A binder for this site on Campylobacter dihydroneopterin aldolase faced a mixed chemical problem: the largely helical surface set nonpolar side chains among charged and polar ones, which are costly to strip of water unless they find new partners.

Target sequence: MQEFKLKIKDLEFETIIGILDFEREKKQRIVLNAEFLYEFSEEILDYRLLREFLLQAFDKNFDTLENALVYFQEHIPKNFKNITYFHIELSKTQIFKDCLVSVSLEYKR

Starting nanobody: QLQLVESGGGLVQAGGSMRLSCAASRNIVLYILGWHRQAPGKQRELVAKIGFVGIDYADSVKGRFTISRDNTKNTVYLQMNSLKVEDTAVYYCAAYLASTKKTYWGQGTQVTVSS

This is the structural model for those sequences.
């Protein structure tokens, strides 16, 4: 079975995330970078659905980047059954003037 | 523009069942779909929603109502069983797209539950 890699690069959105008082009160910009391995079969991996799924998750206003990543680990395989691997990185772009802060998670079937 | 049209409402006796349908004017595969209701003198409330992350129900309808969707027919359904007088309301179909944060609403269908 041929496997392919789908990348979602630099997906930007604003959400409430983080445990600091100001993070709970104001949305901050998050950049999501992801790659997915999927089996090429009769069912295609629809990147429109995948993108929308990732965005809708952040309406939950997660407490931490880790909580968001654990949510993806649980729910992506349930909703996209031909995905065999993914790596997702979430970056806070506005927390510091001089660096970005990122957390990532890797999933293997 | 996504247009939503509800159907299936009407008069039903308490303890009865009714199925609402909502037809969408275009493909709904990307949307979170839901049913809301508004009783006279009350605020509109969420009844049920269905999306990628599962199904949610209001506590007052759990076990009695079932939401489902058919993406090939661009239709969302609400099966309502064991109806109570307090279920009397106008029921609205809703569709939400997270990428735009936009919610689209139908015009509503009346459900009246008589004792």
């Amino acid at each position: 079975m041929q496997e392919f890699k789908l990348k979602i690069k630099d997906l930007e959105f604003e959400t409430i995330i983080g445990i600091l008082d100001f993070e709970r009160e104001k949305k901050q910009r998050i950049v999501l970078n992801a790659e997915f391995l999927y089996e090429f079969s009769e069912e295609i991996l629809d990147y429109r659905l995948l993108r929308e799924f990732l965005l809708q998750a952040f309406d939950k206003n997660f407490d931490t980047l880790e909580n968001a990543l654990v949510y993806f680990q649980e729910h992506i395989p349930k909703n996209f059954k031909n995905i065999t691997y993914f790596h997702i990185e979430l970056s806070k772009t506005q927390i510091f003037k001089d660096c970005l802060v990122s957390v990532s998670l890797e999933y293997k079937r | 523009q996504l247009q939503l049209v509800e159907s299936g409402g009407g008069l039903v006796q308490a303890g009865g069942s009714m199925r609402l349908s909502c037809a969408a004017s275009r493909n709904i595969v990307l949307y979170i779909l839901g049913w809301h209701r508004q009783a006279p003198g009350k605020q509109r409330e969420l009844v049920a929603k269905i999306g990628f992350v599962g199904i949610d129900y209001a506590d007052s309808v759990k076990g009695r109502f079932t939401i489902s969707r058919d993406n090939t027919k661009n239709t969302v359904y609400l099966q309502m069983n064991s109806l109570k007088v307090e279920d009397t309301a106008v029921y609205y179909c809703a569709a939400y797209l997270a990428s735009t944060k936009k919610t689209y609403w139908g015009q509503g269908t009346q459900v009246t539950v008589s004792s």

All structures and binding effects described here were computed, and none was measured in an experiment. Residues are numbered sequentially along each chain, without an antibody numbering scheme. Each variant was made from, and compared with, the template, meaning the best design up to that point.

The first variant combined G51D, V53L and A98Y, and it scored below the starting template. Binder V53 in CDR2 had rested against target F53 and Y71, and A98 in CDR3 against target L55 and Q56, while G51 had no steady contact. Larger side chains may have crowded the helix, but the model gave no reliable complex to inspect.

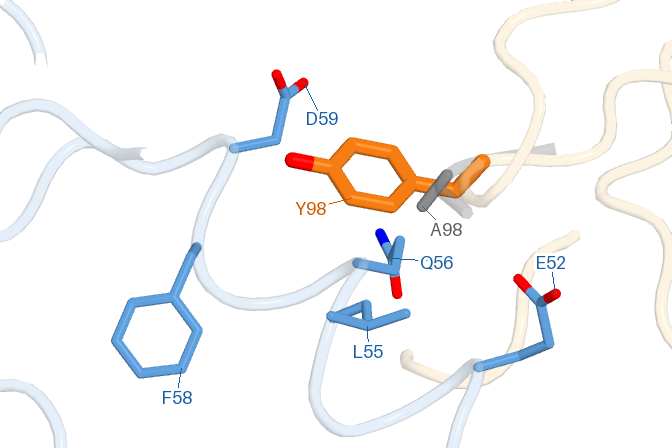
A98Y is shown near target E52, L55 and Q56, with the old side chain gray, the new one orange and target residues blue. Only one of the repeated predictions is pictured each time, with dashes for its possible hydrogen bonds; the discussion ignores those that don't recur across predictions.

Together, L30H, F52Y and S99G were predicted to diminish binding greatly. They added polarity at two positions that had touched target L49 and removed the serine hydroxyl beside target E52. No dependable pose emerged, and the three effects could not be separated.

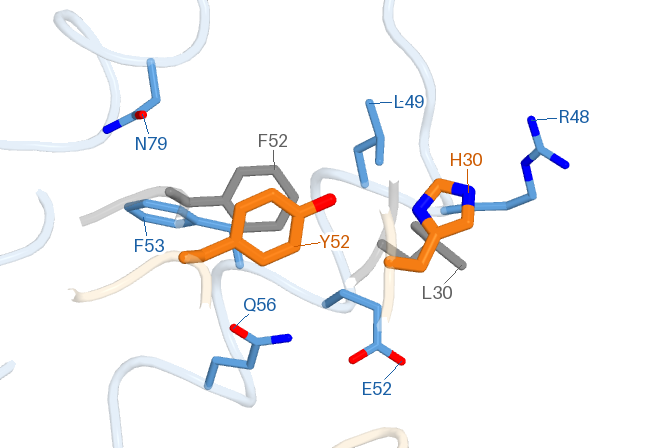
F52Y and L30H are shown with target R48, L49, E52 and F53.

K101R scored about level with the template and was not kept. The CDR3 lysine's salt bridge to target D59 disappeared, while the like charge of target K27 remained nearby. That bridge therefore seemed to contribute little.

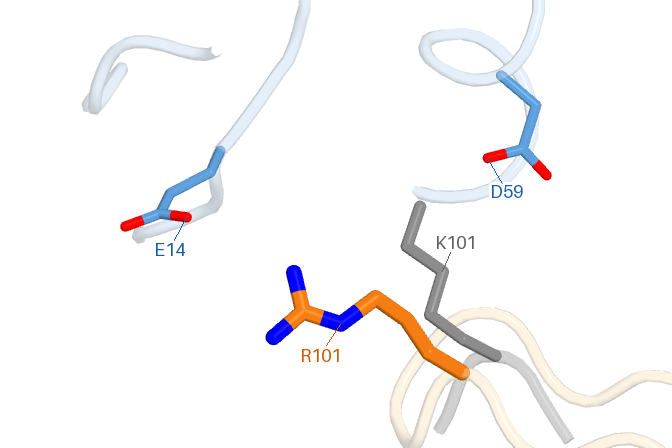
K101R is shown with target E14 and D59.

A variant carrying F52K, A98H and S99W was far less likely to bind, by the model. It put a charge where phenylalanine had covered target L49 and F53, and rings where two small residues had hydrogen-bonded to target E52. Either change could explain why it could not be placed with confidence.

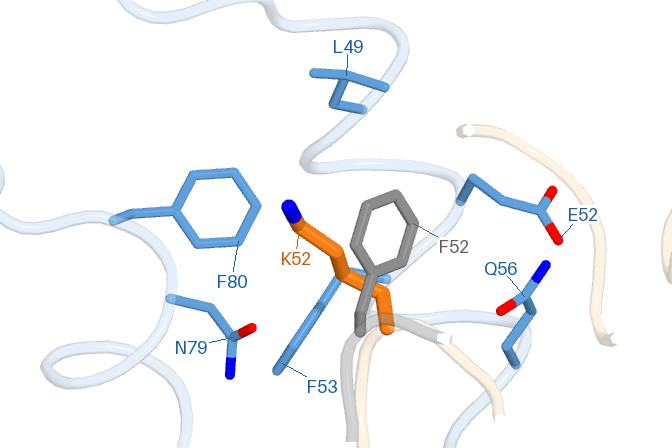
F52K is shown with target L49, F53 and N79.

I32Y made no appreciable difference in silico, so the template stood. Tyrosine lay against target Q56 as the CDR1 isoleucine had, suggesting room for a ring, although binder V53 lost touch with target Y71.

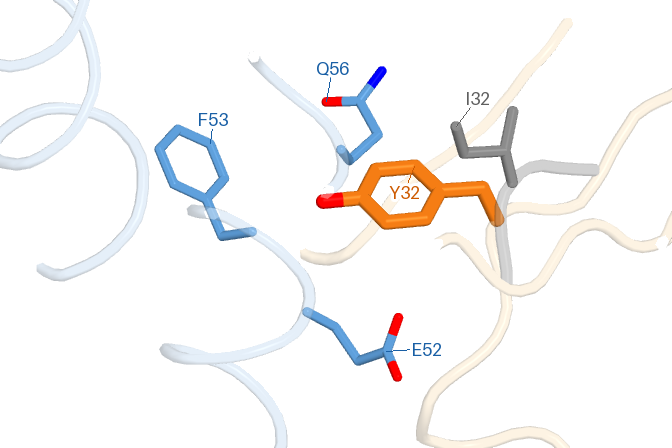
I32Y is shown with target E52, F53 and Q56.

L30Y was predicted to boost binding and entered the template. The CDR1 tyrosine preserved leucine's packing against target R48, L49 and E52 and added hydrogen bonds to D46 and R48. The backbones of binder Y30 and F52 also bonded to target Q56, and binder V53 reached target K60. A ring tipped with a hydroxyl plausibly suited this patch because it could cover nonpolar atoms while giving the charged groups a partner.

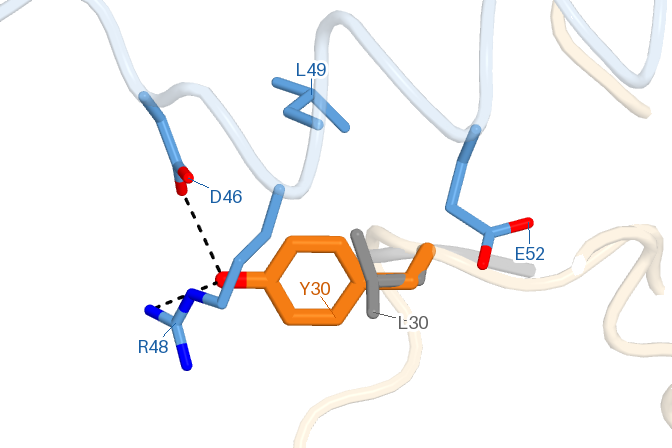
L30Y is shown with target D46, R48, L49 and E52.

S99M scored far below the new template. Serine had held target E52 through both backbone and side-chain hydrogen bonds, whereas methionine yielded no reliable complex. The missing hydroxyl, the extra bulk or both probably disturbed this CDR3 contact.

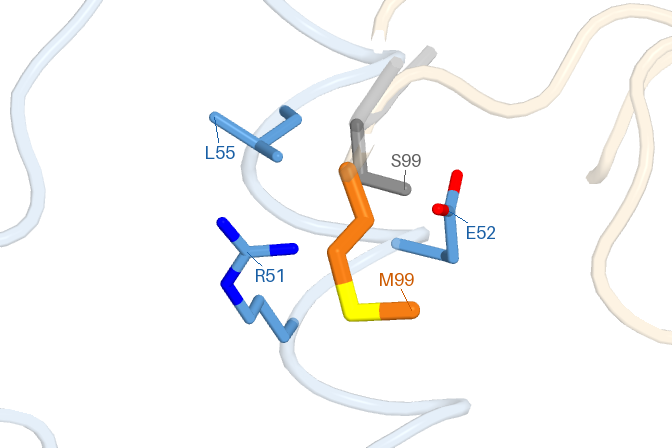
S99M is shown with target R51, E52 and L55.

The combination of Y30M, Y31F and I32F roughly matched the template by the score and was set aside. Methionine retained the packing of Y30 without its hydrogen bonds, residue 31 still only grazed target Q56, and F32 touched target D59 as well as Q56. Binder K49 gained a salt bridge to target D59, and binder V53 exchanged target K60 for F53 and H75. These gains may have offset the lost bonds.

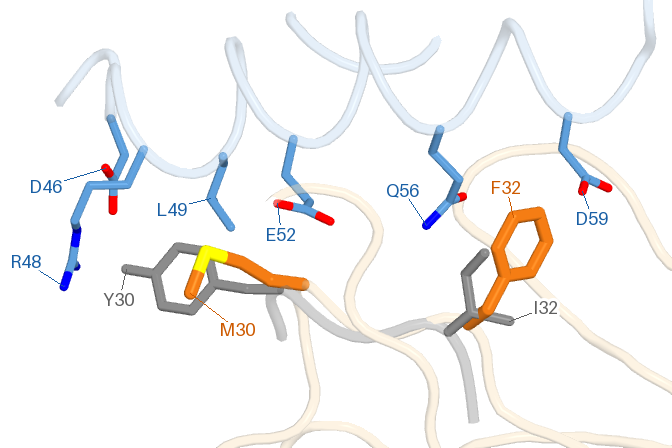
Y30M and I32F are shown with target D46, R48, Q56 and D59.

F52E underperformed in silico. The binder's new glutamate still touched target L49 and F53 and kept its backbone bond to Q56, but no longer packed against that glutamine. Binder V53 shifted from target K60 to F53, Q56 and A57. The likely cost was holding a carboxylate against nonpolar side chains.

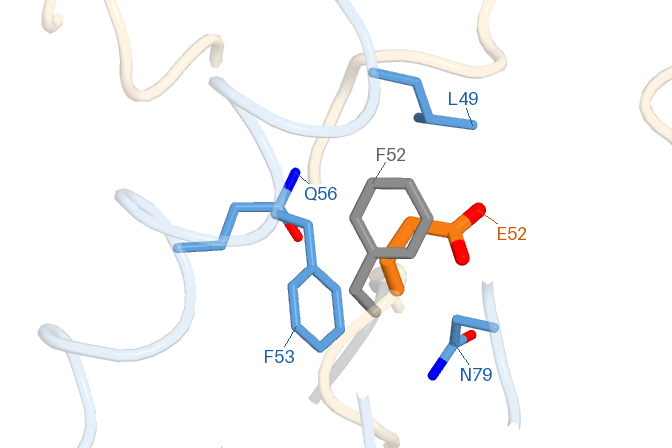
F52E is shown with target L49, F53 and Q56.

F52D was far inferior to the template by the score, and no trustworthy pose remained. Aspartate carries the same charge as glutamate on a shorter chain, so it presumably offered target L49 and F53 even less hydrocarbon in place of the ring.

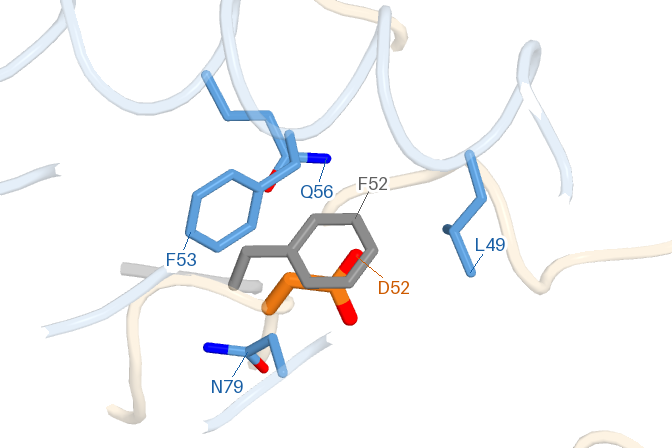
F52D is shown with target L49, F53 and Q56.

With Y30N, L97R and A98V, predicted binding fell sharply. The variant removed the ring beside target R48 and L49, replaced a leucine that had leaned on target E52, and added branching near target L55. Without a credible complex, no single cause could be assigned.

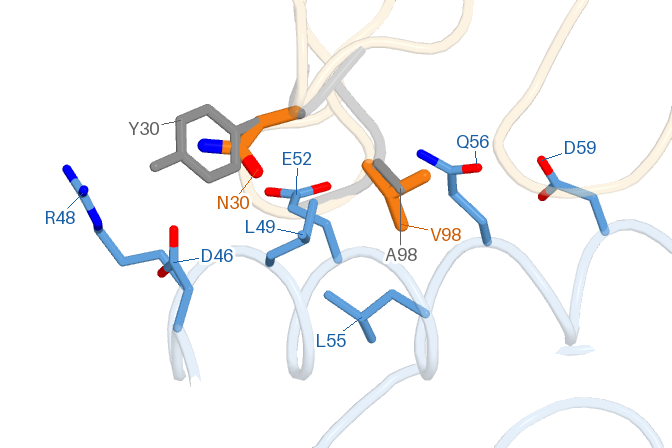
Y30N and A98V, laid onto the earlier design's pose, are shown with target R48, L49, E52 and L55.

V29K, F52L and K101R together outperformed the template in silico, and all three were carried forward. In CDR1, K29 kept valine's contact with target L49 and added a salt bridge to target D46. Binder L52 retained the contacts of phenylalanine and also met target E52, while R101 merely brushed target F13 and E14. Binder V53 gained target F53, Q56 and A57, although A98 lost its packing on Q56. The new charge pair and the broader CDR2 packing were both plausible contributors.

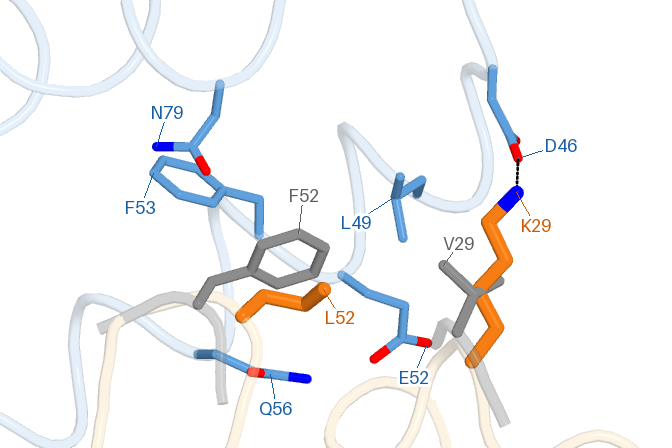
F52L and V29K are shown with target D46, L49, E52 and F53.

Y96H scored above that template and was retained. Although this CDR3 tyrosine had bonded to target D59 in the starting design, it had no steady target contact by this stage, and histidine made none either. The contacts did not explain the gain.

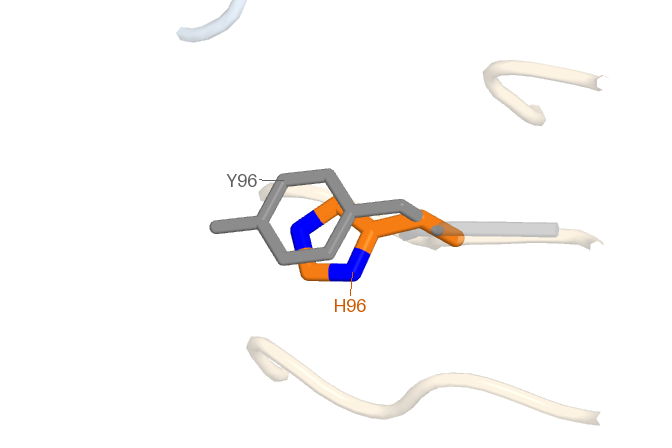
Y96H is shown with no target residue close enough to be drawn.

The reversion L52F made the nanobody much less likely to bind, by the model. Phenylalanine still met target L49, F53 and Q56 but lacked leucine's contact with target E52, and binder V53 lost target F53. A new hydrogen bond from binder S99 to target R51 did not compensate. This single mutation isolated the value of leucine in this template, perhaps because its smaller side chain let both CDR2 residues settle against the helix.

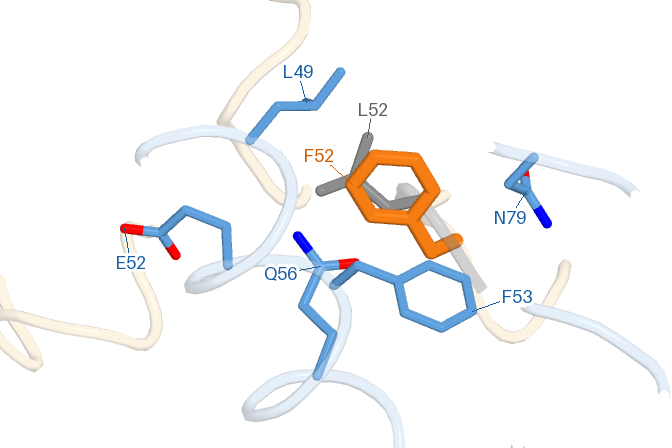
L52F is shown with target L49, E52, F53 and Q56.

A variant with I32D, L52S and V53Q scored far below the template and could not be positioned reliably. All three original side chains had been aliphatic and had packed around target Q56. Polar replacements probably gave up that shared nonpolar surface.

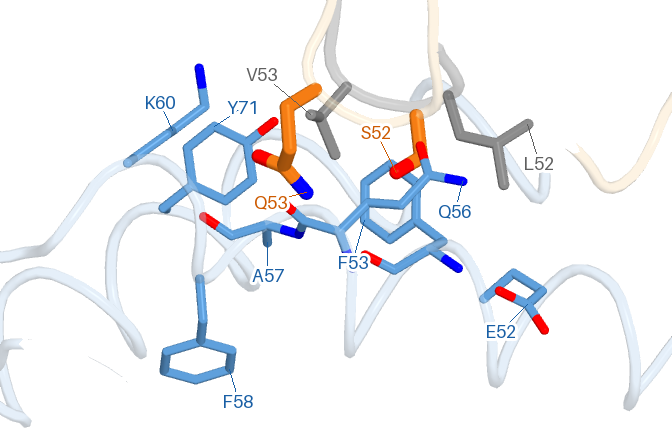
L52S and V53Q, laid onto the earlier design's pose, are shown with target F53, Q56, A57 and K60.

Y30N alone was predicted to diminish binding severely. Asparagine kept the backbone bond to target Q56 and touched target E52, but lost tyrosine's hydrogen bond to D46 and its packing on D46, R48 and L49. The salt bridge from binder K29 to target D46 also vanished. The ability to form hydrogen bonds was apparently insufficient without reach and packing surface.

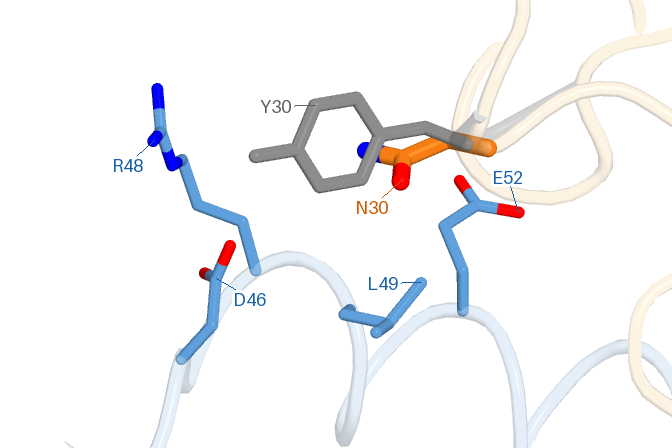
Y30N is shown with target D46, R48, L49 and E52.

L52W, A98V and R101S jointly underperformed by a wide margin in silico. Tryptophan traded target E52 for N79, valine touched target L55 and Q56 but lost alanine's backbone bond to E52, and serine made no steady contact. Binder K29 lost its salt bridge, and binder V53 lost target F53 and Q56. Added bulk may have displaced the neighboring contacts.

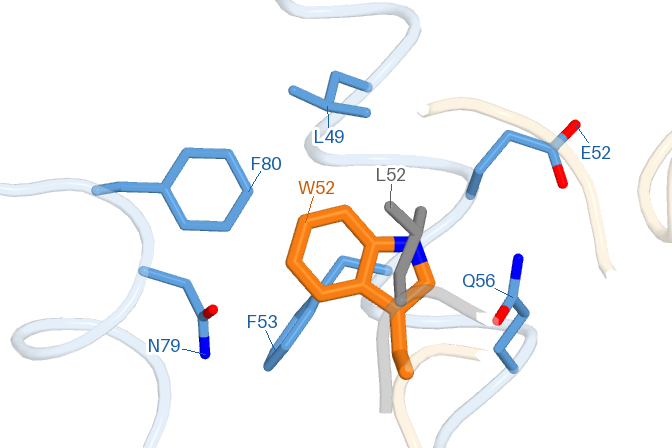
L52W is shown with target L49, F53, Q56 and N79.

The set Y30E, L52H and A98K was greatly inferior by the score. It brought an acid to the position facing target D46, a polar ring to the one facing L49 and F53, and a long cation in place of alanine. Repulsion and poor fit were reasonable suspects, but the predicted pose was too uncertain to tell.

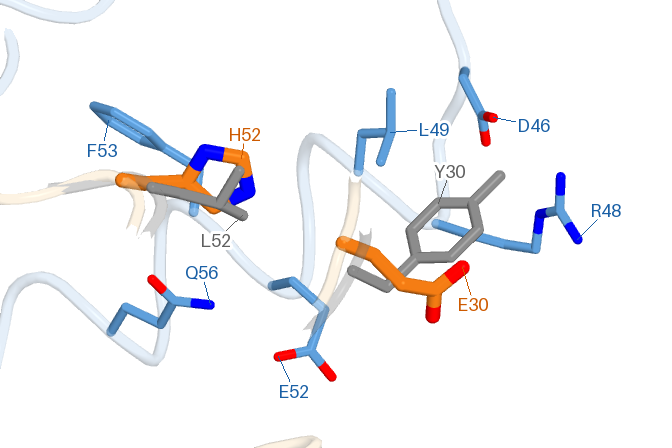
L52H and Y30E are shown with target D46, R48, L49 and F53.

The best design overall was thus the template established by Y96H, carrying V29K, L30Y, F52L, Y96H and K101R. It scored far above the starting nanobody, and its interface was modelled with confidence.

Final sequence: QLQLVESGGGLVQAGGSMRLSCAASRNIKYYILGWHRQAPGKQRELVAKIGLVGIDYADSVKGRFTISRDNTKNTVYLQMNSLKVEDTAVYYCAAHLASTRKTYWGQGTQVTVSS

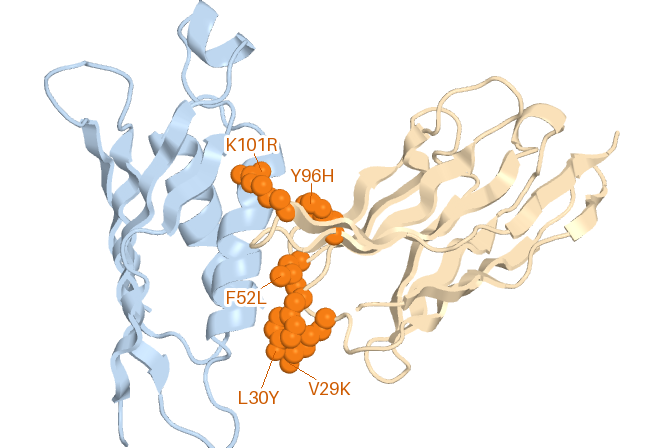
The whole final complex is shown with the target pale blue, the binder pale orange and side chains that differ from the start as orange spheres.

The predictions favored a binder that engaged this site with all three loops. In CDR1, they favored tyrosine at position 30 to cover target R48 and L49 and bond to D46, accompanied by a lysine at 29 whose salt bridge was never tested alone. Binder position 32 accepted isoleucine or an aromatic ring against target Q56. In CDR2, the preference was for moderately sized aliphatic residues, L52 and V53, spread over target L49, F53, Q56 and A57. In CDR3, the best designs kept L97 against target E52, with small A98 and S99 hydrogen-bonding to it, and histidine was preferred at 96 for no evident contact reason. The model disfavored an acid at binder position 52, a return to phenylalanine there, a short polar residue at 30 and methionine at 99. Larger residues at 98 also looked risky, although they appeared only alongside other mutations.